The target is the endodeoxyribonuclease RusA from Sphingomonadaceae.

Target sequence: MMEFSFTVPGVPVGKGRPRFVKATGRAYTPEKTASYESLIAYAASQAMRGAQPINAPIGIKVQAVFPIPASWTKKRKESAVWHTSKPDGDNILKALGDALNGIVWADDSQVARTSIAKVYGDVPGLHVFVEALGV

Starting nanobody, numbered sequentially along the chain: DVQLQESGGGSVQAGGSLTLSCTASGLVPGISVSGWYRQAPGKERELIATILSDGTTNYKDSVQGRFIITRDNTGDNTKSTVTLQMNRLKPEDTAVYYCNTFNKKTKKPTWGQGTRVTVSS

The two are predicted to dock like this:
Amino acid sequence: MMEFSFTVPGVPVGKGRPRFVKATGRAYTPEKTASYESLIAYAASQAMRGAQPINAPIGIKVQAVFPIPASWTKKRKESAVWHTSKPDGDNILKALGDALNGIVWADDSQVARTSIAKVYGDVPGLHVFVEALGV
Amino acid sequence: DVQLQESGGGSVQAGGSLTLSCTASGLVPGISVSGWYRQAPGKERELIATILSDGTTNYKDSVQGRFIITRDNTGDNTKSTVTLQMNRLKPEDTAVYYCNTFNKKTKKPTWGQGTRVTVSS
Repeated sequence: MMEFSFTVPGVPVGKGRPRFVKATGRAYTPEKTASYESLIAYAASQAMRGAQPINAPIGIKVQAVFPIPASWTKKRKESAVWHTSKPDGDNILKALGDALNGIVWADDSQVARTSIAKVYGDVPGLHVFVEALGV
Repeated sequence: DVQLQESGGGSVQAGGSLTLSCTASGLVPGISVSGWYRQAPGKERELIATILSDGTTNYKDSVQGRFIITRDNTGDNTKSTVTLQMNRLKPEDTAVYYCNTFNKKTKKPTWGQGTRVTVSS
């Protein structure tokens, strides 16, 4: 298994900041991020089909697909290609990296090349391509 | 350890309904994702529905609007039952359905033994 891909269903979620200061209910709960990381891990574990984590340098390519907002004008919807709102691409990569430790790789320091594209599309999801890099 | 018991399969005519049930026991507090896969004859196993610990659900397009996944953690958190309500069944839904869970503490999935569903035209 030198390369494979998998899809994570649902609207992509990025790594959120921890919230423990002030108990006044500004609860962007870490639970949403933790749940999404579990879904990433779930999808990846199926794609690994029982294989051990890859012991090699890793390249990943990610396409994050977001739904077109229903509130947008028809003209804006028709020109919707690149997603330029939250969550940030680096936060999505951070969630992915944490979720895949011990499943796809032993440690995300093995990831030597990353790319991410955020786009609008009809079916929201995270499409992840993983490959072992040669010398 | 997580153990799964599946029930509810069988035969039904097109347009009918079936309810699949999957009860997890053992290390239930570690379960963070539960879902249903199906495998039609000659096809690969496909993920059709998931439910996350925060209640978020996701469906494959082919079952969206017809299938409903729900989760009930009855009793004292030692059991979790995941239900798949399948409505407006089509012959294309004929498959073996597998309940599947993911435990975030062990990073290991657990599979049910499969439940056969046959939808006749």

All structures and binding outcomes here are computed, and none has been tested by experiment.

The G35F/T50S variant of the binder is predicted to lose a great deal of affinity. G35 in CDR1 only grazes the target's Y42, whereas F35 packs against target L39 and Y42. In CDR2, T50 brushes the same pair, and S50 makes no lasting contact. Elsewhere, binder Y37 gains a hydrogen bond to Y42 and binder K104 a salt bridge to target E37, but binder V33 and L47 come off Y42, and binder S32 loses its hydrogen bond to target S38. The new ring may crowd its neighbours, though either substitution could be responsible. The starting sequence remains the baseline.

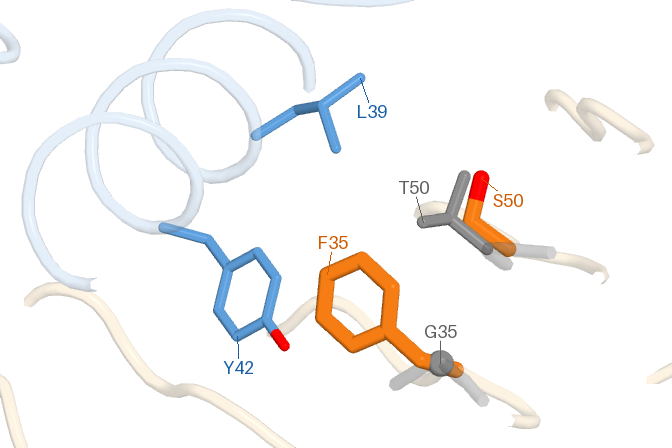
G35F/T50S near target L39 and Y42, with old side chains in gray, new ones in orange and target residues in blue. Throughout, dashed lines are the polar contacts of just the one model drawn; some don't hold up in repeat predictions, and the text doesn't count them.

Against the target, L52R/K107T makes for a far worse binder in the prediction. In the baseline, L52 of CDR2 rests on the target's helical S35 and L39, while K107 of CDR3 hydrogen-bonds to the backbone of target N101 and lies against I103. The variant cannot be placed reliably on the target, so its contacts are unknown. Arginine plausibly suits a leucine surface poorly, and threonine lacks the reach of lysine, but the effects cannot be separated.

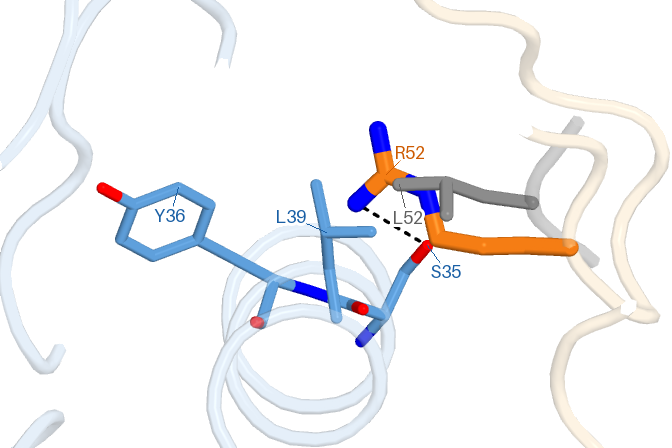
L52R beside target S35, Y36 and L39.

With F102E, predicted binding worsens sharply. The F102 ring in CDR3 covers the target's A41, Y42 and S45, and with glutamate there the model finds no convincing binding arrangement. This lone substitution suggests that the largely nonpolar patch needs a hydrophobic cover and offers nothing to offset burying a negative charge.

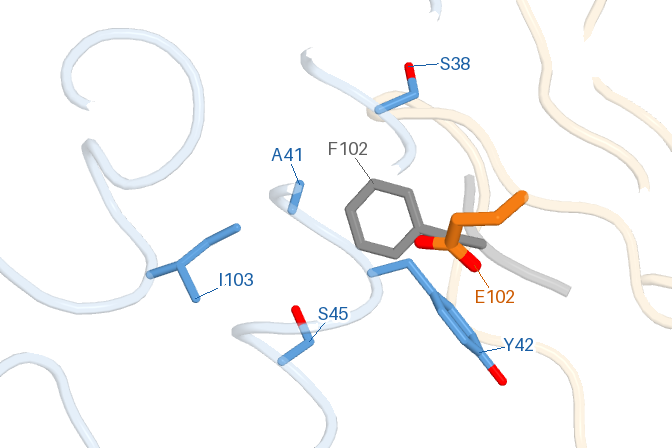
F102E among target S38, A41, Y42, S45 and I103.

For the S32Q variant, computed affinity falls relative to the baseline. S32 in CDR1 hydrogen-bonds to target S38, while Q32 finds no stable partner. The binder's N100 and K107 also lose their hydrogen bonds to target Q46 and N101, despite some new packing in CDR3. Glutamine is polar too, but is probably too long for a gap that serine fits.

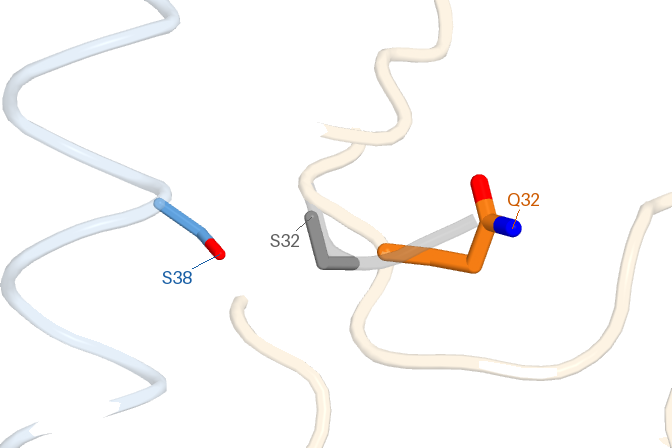
S32Q next to target S38.

The N58Q design also brings a predicted loss of affinity. Both amides at this CDR2 position pack against the target's strand residue P9, but binder V33 loses its contact with target L39. The extra methylene may nudge the binder away from the helix, although the local contacts give no clear explanation.

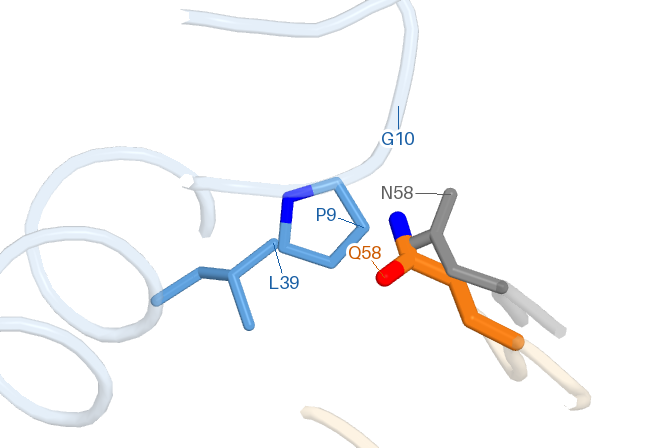
N58Q with target P9, G10 and L39.

The T101S/F102L variant's affinity is estimated to be far lower than the baseline's. In CDR3, threonine and serine at 101 both just skim target Y42. L102 keeps the phenylalanine's contacts with target A41 and Y42 but no longer reaches S45. New packing of binder T50 on target Y42, and of binder D61 on target V123, does not compensate. Hydrophobicity alone may be insufficient at 102, though T101S could share in the loss.

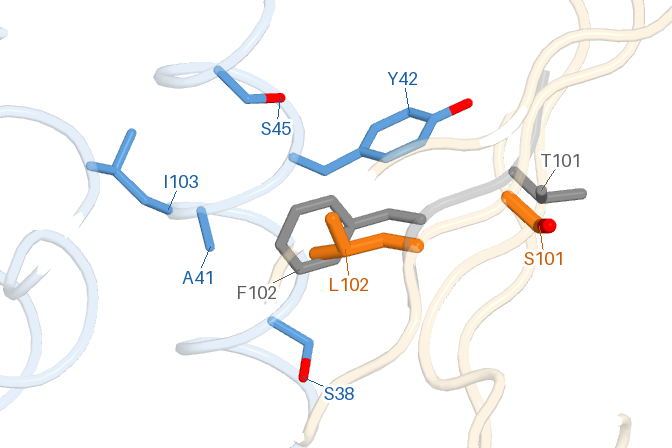
T101S/F102L with target S38, A41, Y42, S45 and I103.

The F102W variant is predicted to gain affinity. Tryptophan retains the packing on target A41, Y42 and S45 and extends to the loop residue I103. The design improves even though binder N100 loses its hydrogen bond to target Q46. Taken with the glutamate and leucine results, this suggests that the site favors a broad aromatic face that spans helix and loop. F102W is carried forward as the new baseline.

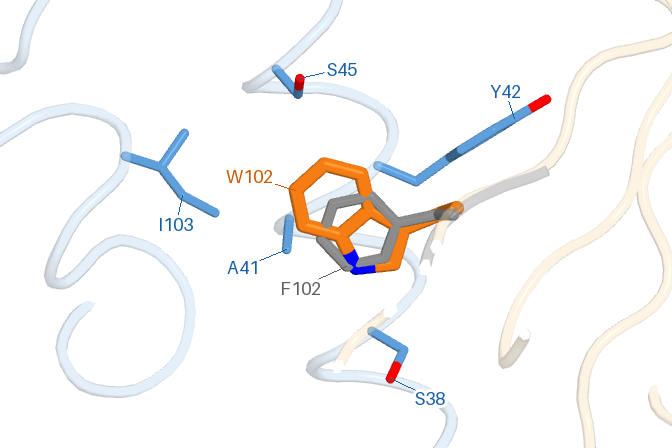
F102W among target S38, A41, Y42, S45 and I103.

G30Y/S34F makes for a binder that is essentially unchanged in the model. Neither CDR1 position has a persistent target contact before or after, so the added rings appear to be tolerated without contributing to the interface. The baseline stays as it is.

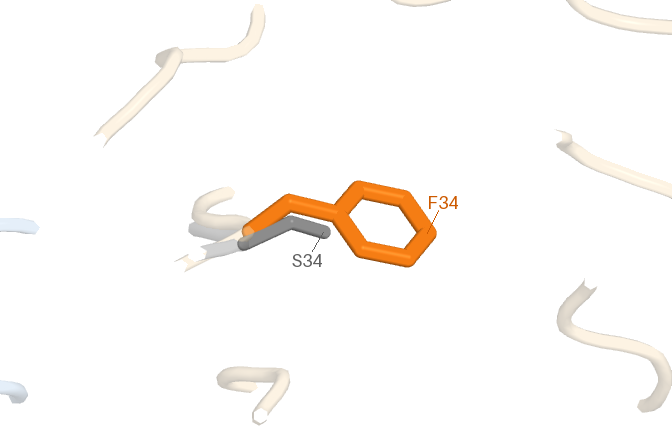
S34F, with no target residue near enough to be drawn.

With N103D, modelled binding becomes much worse. Neither asparagine nor aspartate at this CDR3 position holds a contact with the target, yet the interface changes. Binder S32 and S53 lose their hydrogen bonds to target S38 and S35, and binder V33 leaves target L39. New hydrogen bonds from binder D54 to target S35 and from W102 to target S45 do not make up for this. The effect is presumably indirect, perhaps through loop shape or the added negative charge.

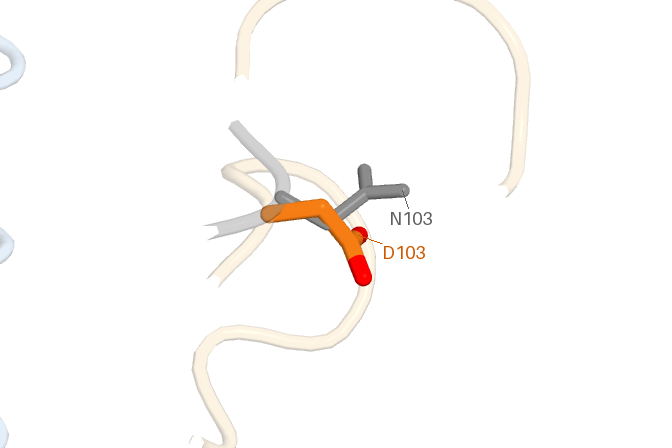
N103D, with no target residue near enough to be drawn.

For S34G/K104E, expected affinity drops steeply. Binder S34 has no regular target contact and K104 in CDR3 only brushes target S38, yet the variant yields no trustworthy complex. Glycine could loosen CDR1, and the charge reversal could be unfavorable near the target's acidic E37. The baseline's contacts alone do not account for so large a change.

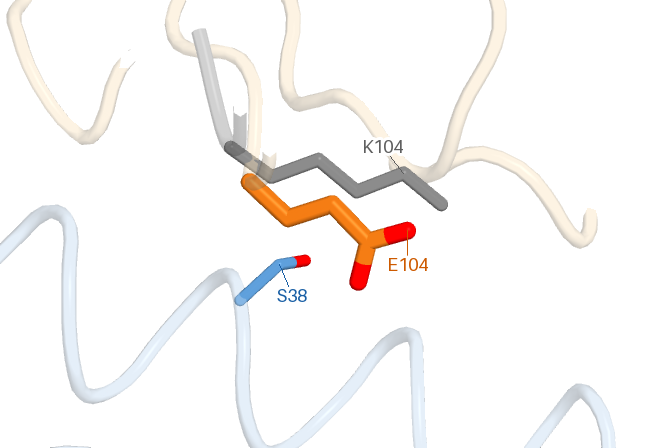
K104E near target S38.

The S34G/K107R design likewise gives a large predicted loss. Binder position 34 stays out of contact. R107 keeps the lysine's hydrogen bond to the backbone of target N101, adds another to the backbone of A99 and packs on I103, while binder D54 loses its backbone hydrogen bond to target S35. Richer local contacts thus need not mean a better design. S34G is common to this design and the previous one, which makes it suspect, but it is not tested alone.

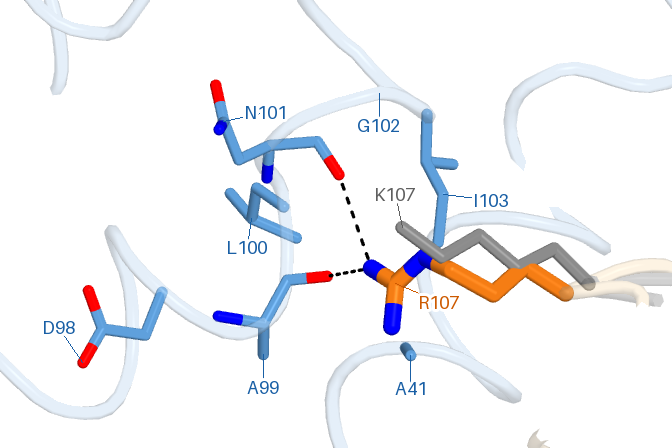
K107R with target A41 and the stretch from D98 to I103.

The S34F/P109V variant's affinity is estimated to be higher than the baseline's. F34 now lightly touches target Y42. In CDR3, P109 only grazes target S45 and Q46, whereas V109 packs against Q46. Binder Y37, in the framework, trades packing on Y42 for a hydrogen bond to Q46, and binder N100 regains its own bond to Q46. Since S34F made little difference alongside G30Y, valine is the likelier contributor, perhaps by letting the loop settle against the helix, though the two may cooperate. Both substitutions join the baseline.

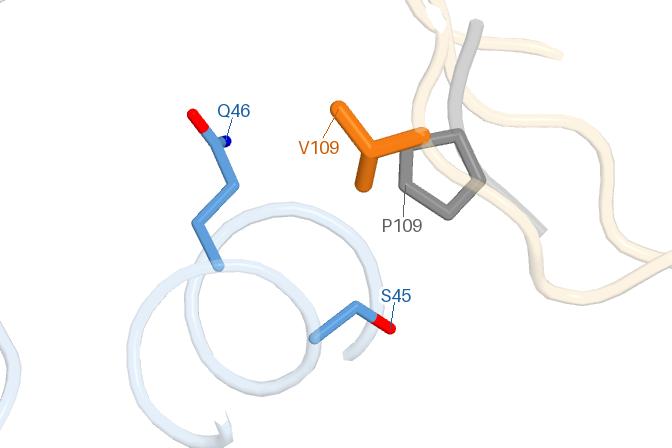
P109V beside target S45 and Q46.

The G30Y/K108A variant gains affinity in the prediction. Neither position 30 in CDR1 nor 108 in CDR3 makes a sustained target contact in either form, so the contacts leave the gain unexplained. G30Y appeared earlier in a neutral pair, which hints at K108A without isolating it. Both are carried forward.

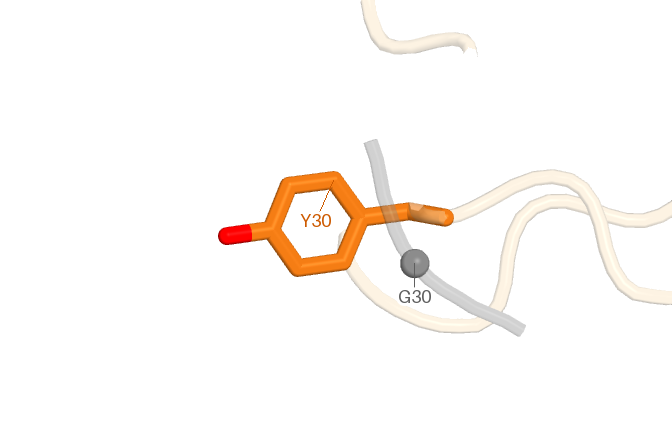
G30Y, with no target residue near enough to be drawn.

Against the target, V33D/D54G is expected to make a much poorer binder. V33 in CDR1 sits against target S38, L39 and Y42, and D54 in CDR2 packs on target S35 and forms a backbone hydrogen bond with it. No dependable binding geometry emerges for the variant. Aspartate at 33 would bring charge onto a nonpolar surface, and glycine at 54 removes a side chain and adds flexibility, so either could contribute. The baseline is kept.

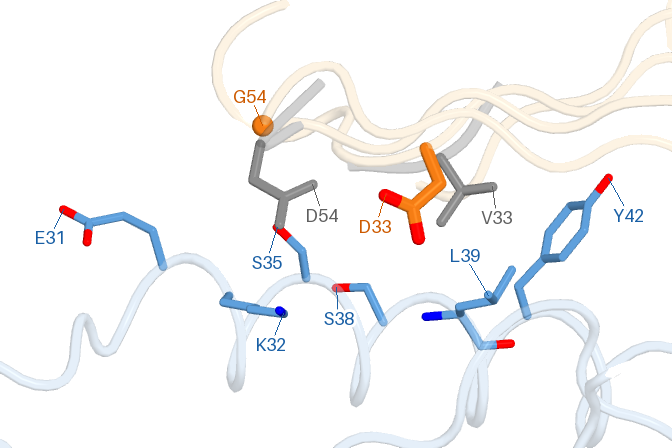
V33D/D54G, laid onto the earlier design's pose, with target E31, K32, S35, S38, L39 and Y42.

With K105D/V109I, predicted binding worsens. Position 105 in CDR3 stays clear of the target, while I109 extends the valine's packing on target Q46 to Y42 and S45. Binder W102 exchanges packing on S45 for a hydrogen bond and binder K107 gains contact with target I103, but binder S32 and N100 lose their hydrogen bonds to target S38 and Q46. The larger side chain may displace its neighbours, or the charge reversal may be unfavorable. Neither substitution is retained.

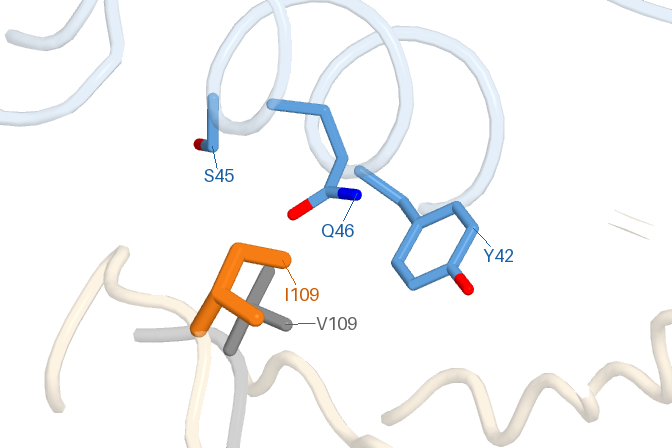
V109I with target Y42, S45 and Q46.

The best design overall carries G30Y/S34F/F102W/K108A/P109V. It is predicted to bind far better than the starting nanobody, and its interface is modelled with confidence.

Final sequence: DVQLQESGGGSVQAGGSLTLSCTASGLVPYISVFGWYRQAPGKERELIATILSDGTTNYKDSVQGRFIITRDNTGDNTKSTVTLQMNRLKPEDTAVYYCNTWNKKTKAVTWGQGTRVTVSS

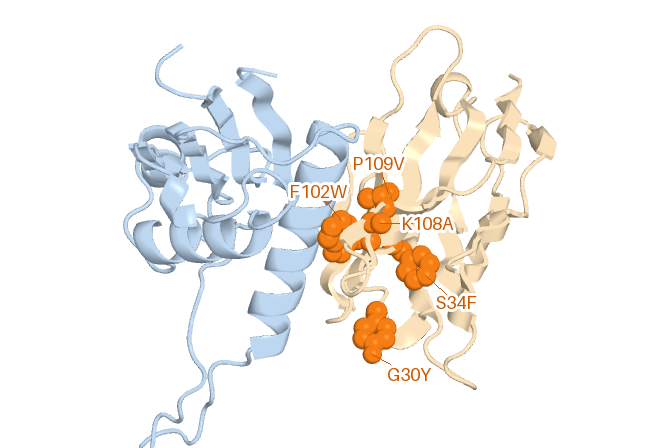
The whole final complex, with the target in pale blue, the binder in pale orange and the side chains that differ from the start as orange spheres.

The predictions favor a binder that covers the target's helical face from S35 to Q46, with hydrophobic packing around L39 and Y42 and hydrogen bonds alongside. The clearest preference is for a large aromatic at binder 102, where tryptophan spans target S38, A41, Y42, S45 and I103. In the best design, the binder's aliphatic V33 and L52 cover target L39, and V109 rests on target Q46. Binder S32, S53 and D54 hydrogen-bond to the target's serines, and binder Y37 and N100 to its Q46, with N100 also engaging Y42. Binder L47 and N58 pack on target P9.

The predictions argue against lengthening binder S32 or N58 and against acidic residues at 102 or 103. They also caution against charge at 33 or 52, acids at 104 or 105, glycine at 34 and bulk at 35, although these appear only in pairs. Added contacts are favored when they leave the rest of the interface largely in place: every design seen to lose the hydrogen bond between binder S32 and target S38 has lower predicted affinity, whatever it gains elsewhere.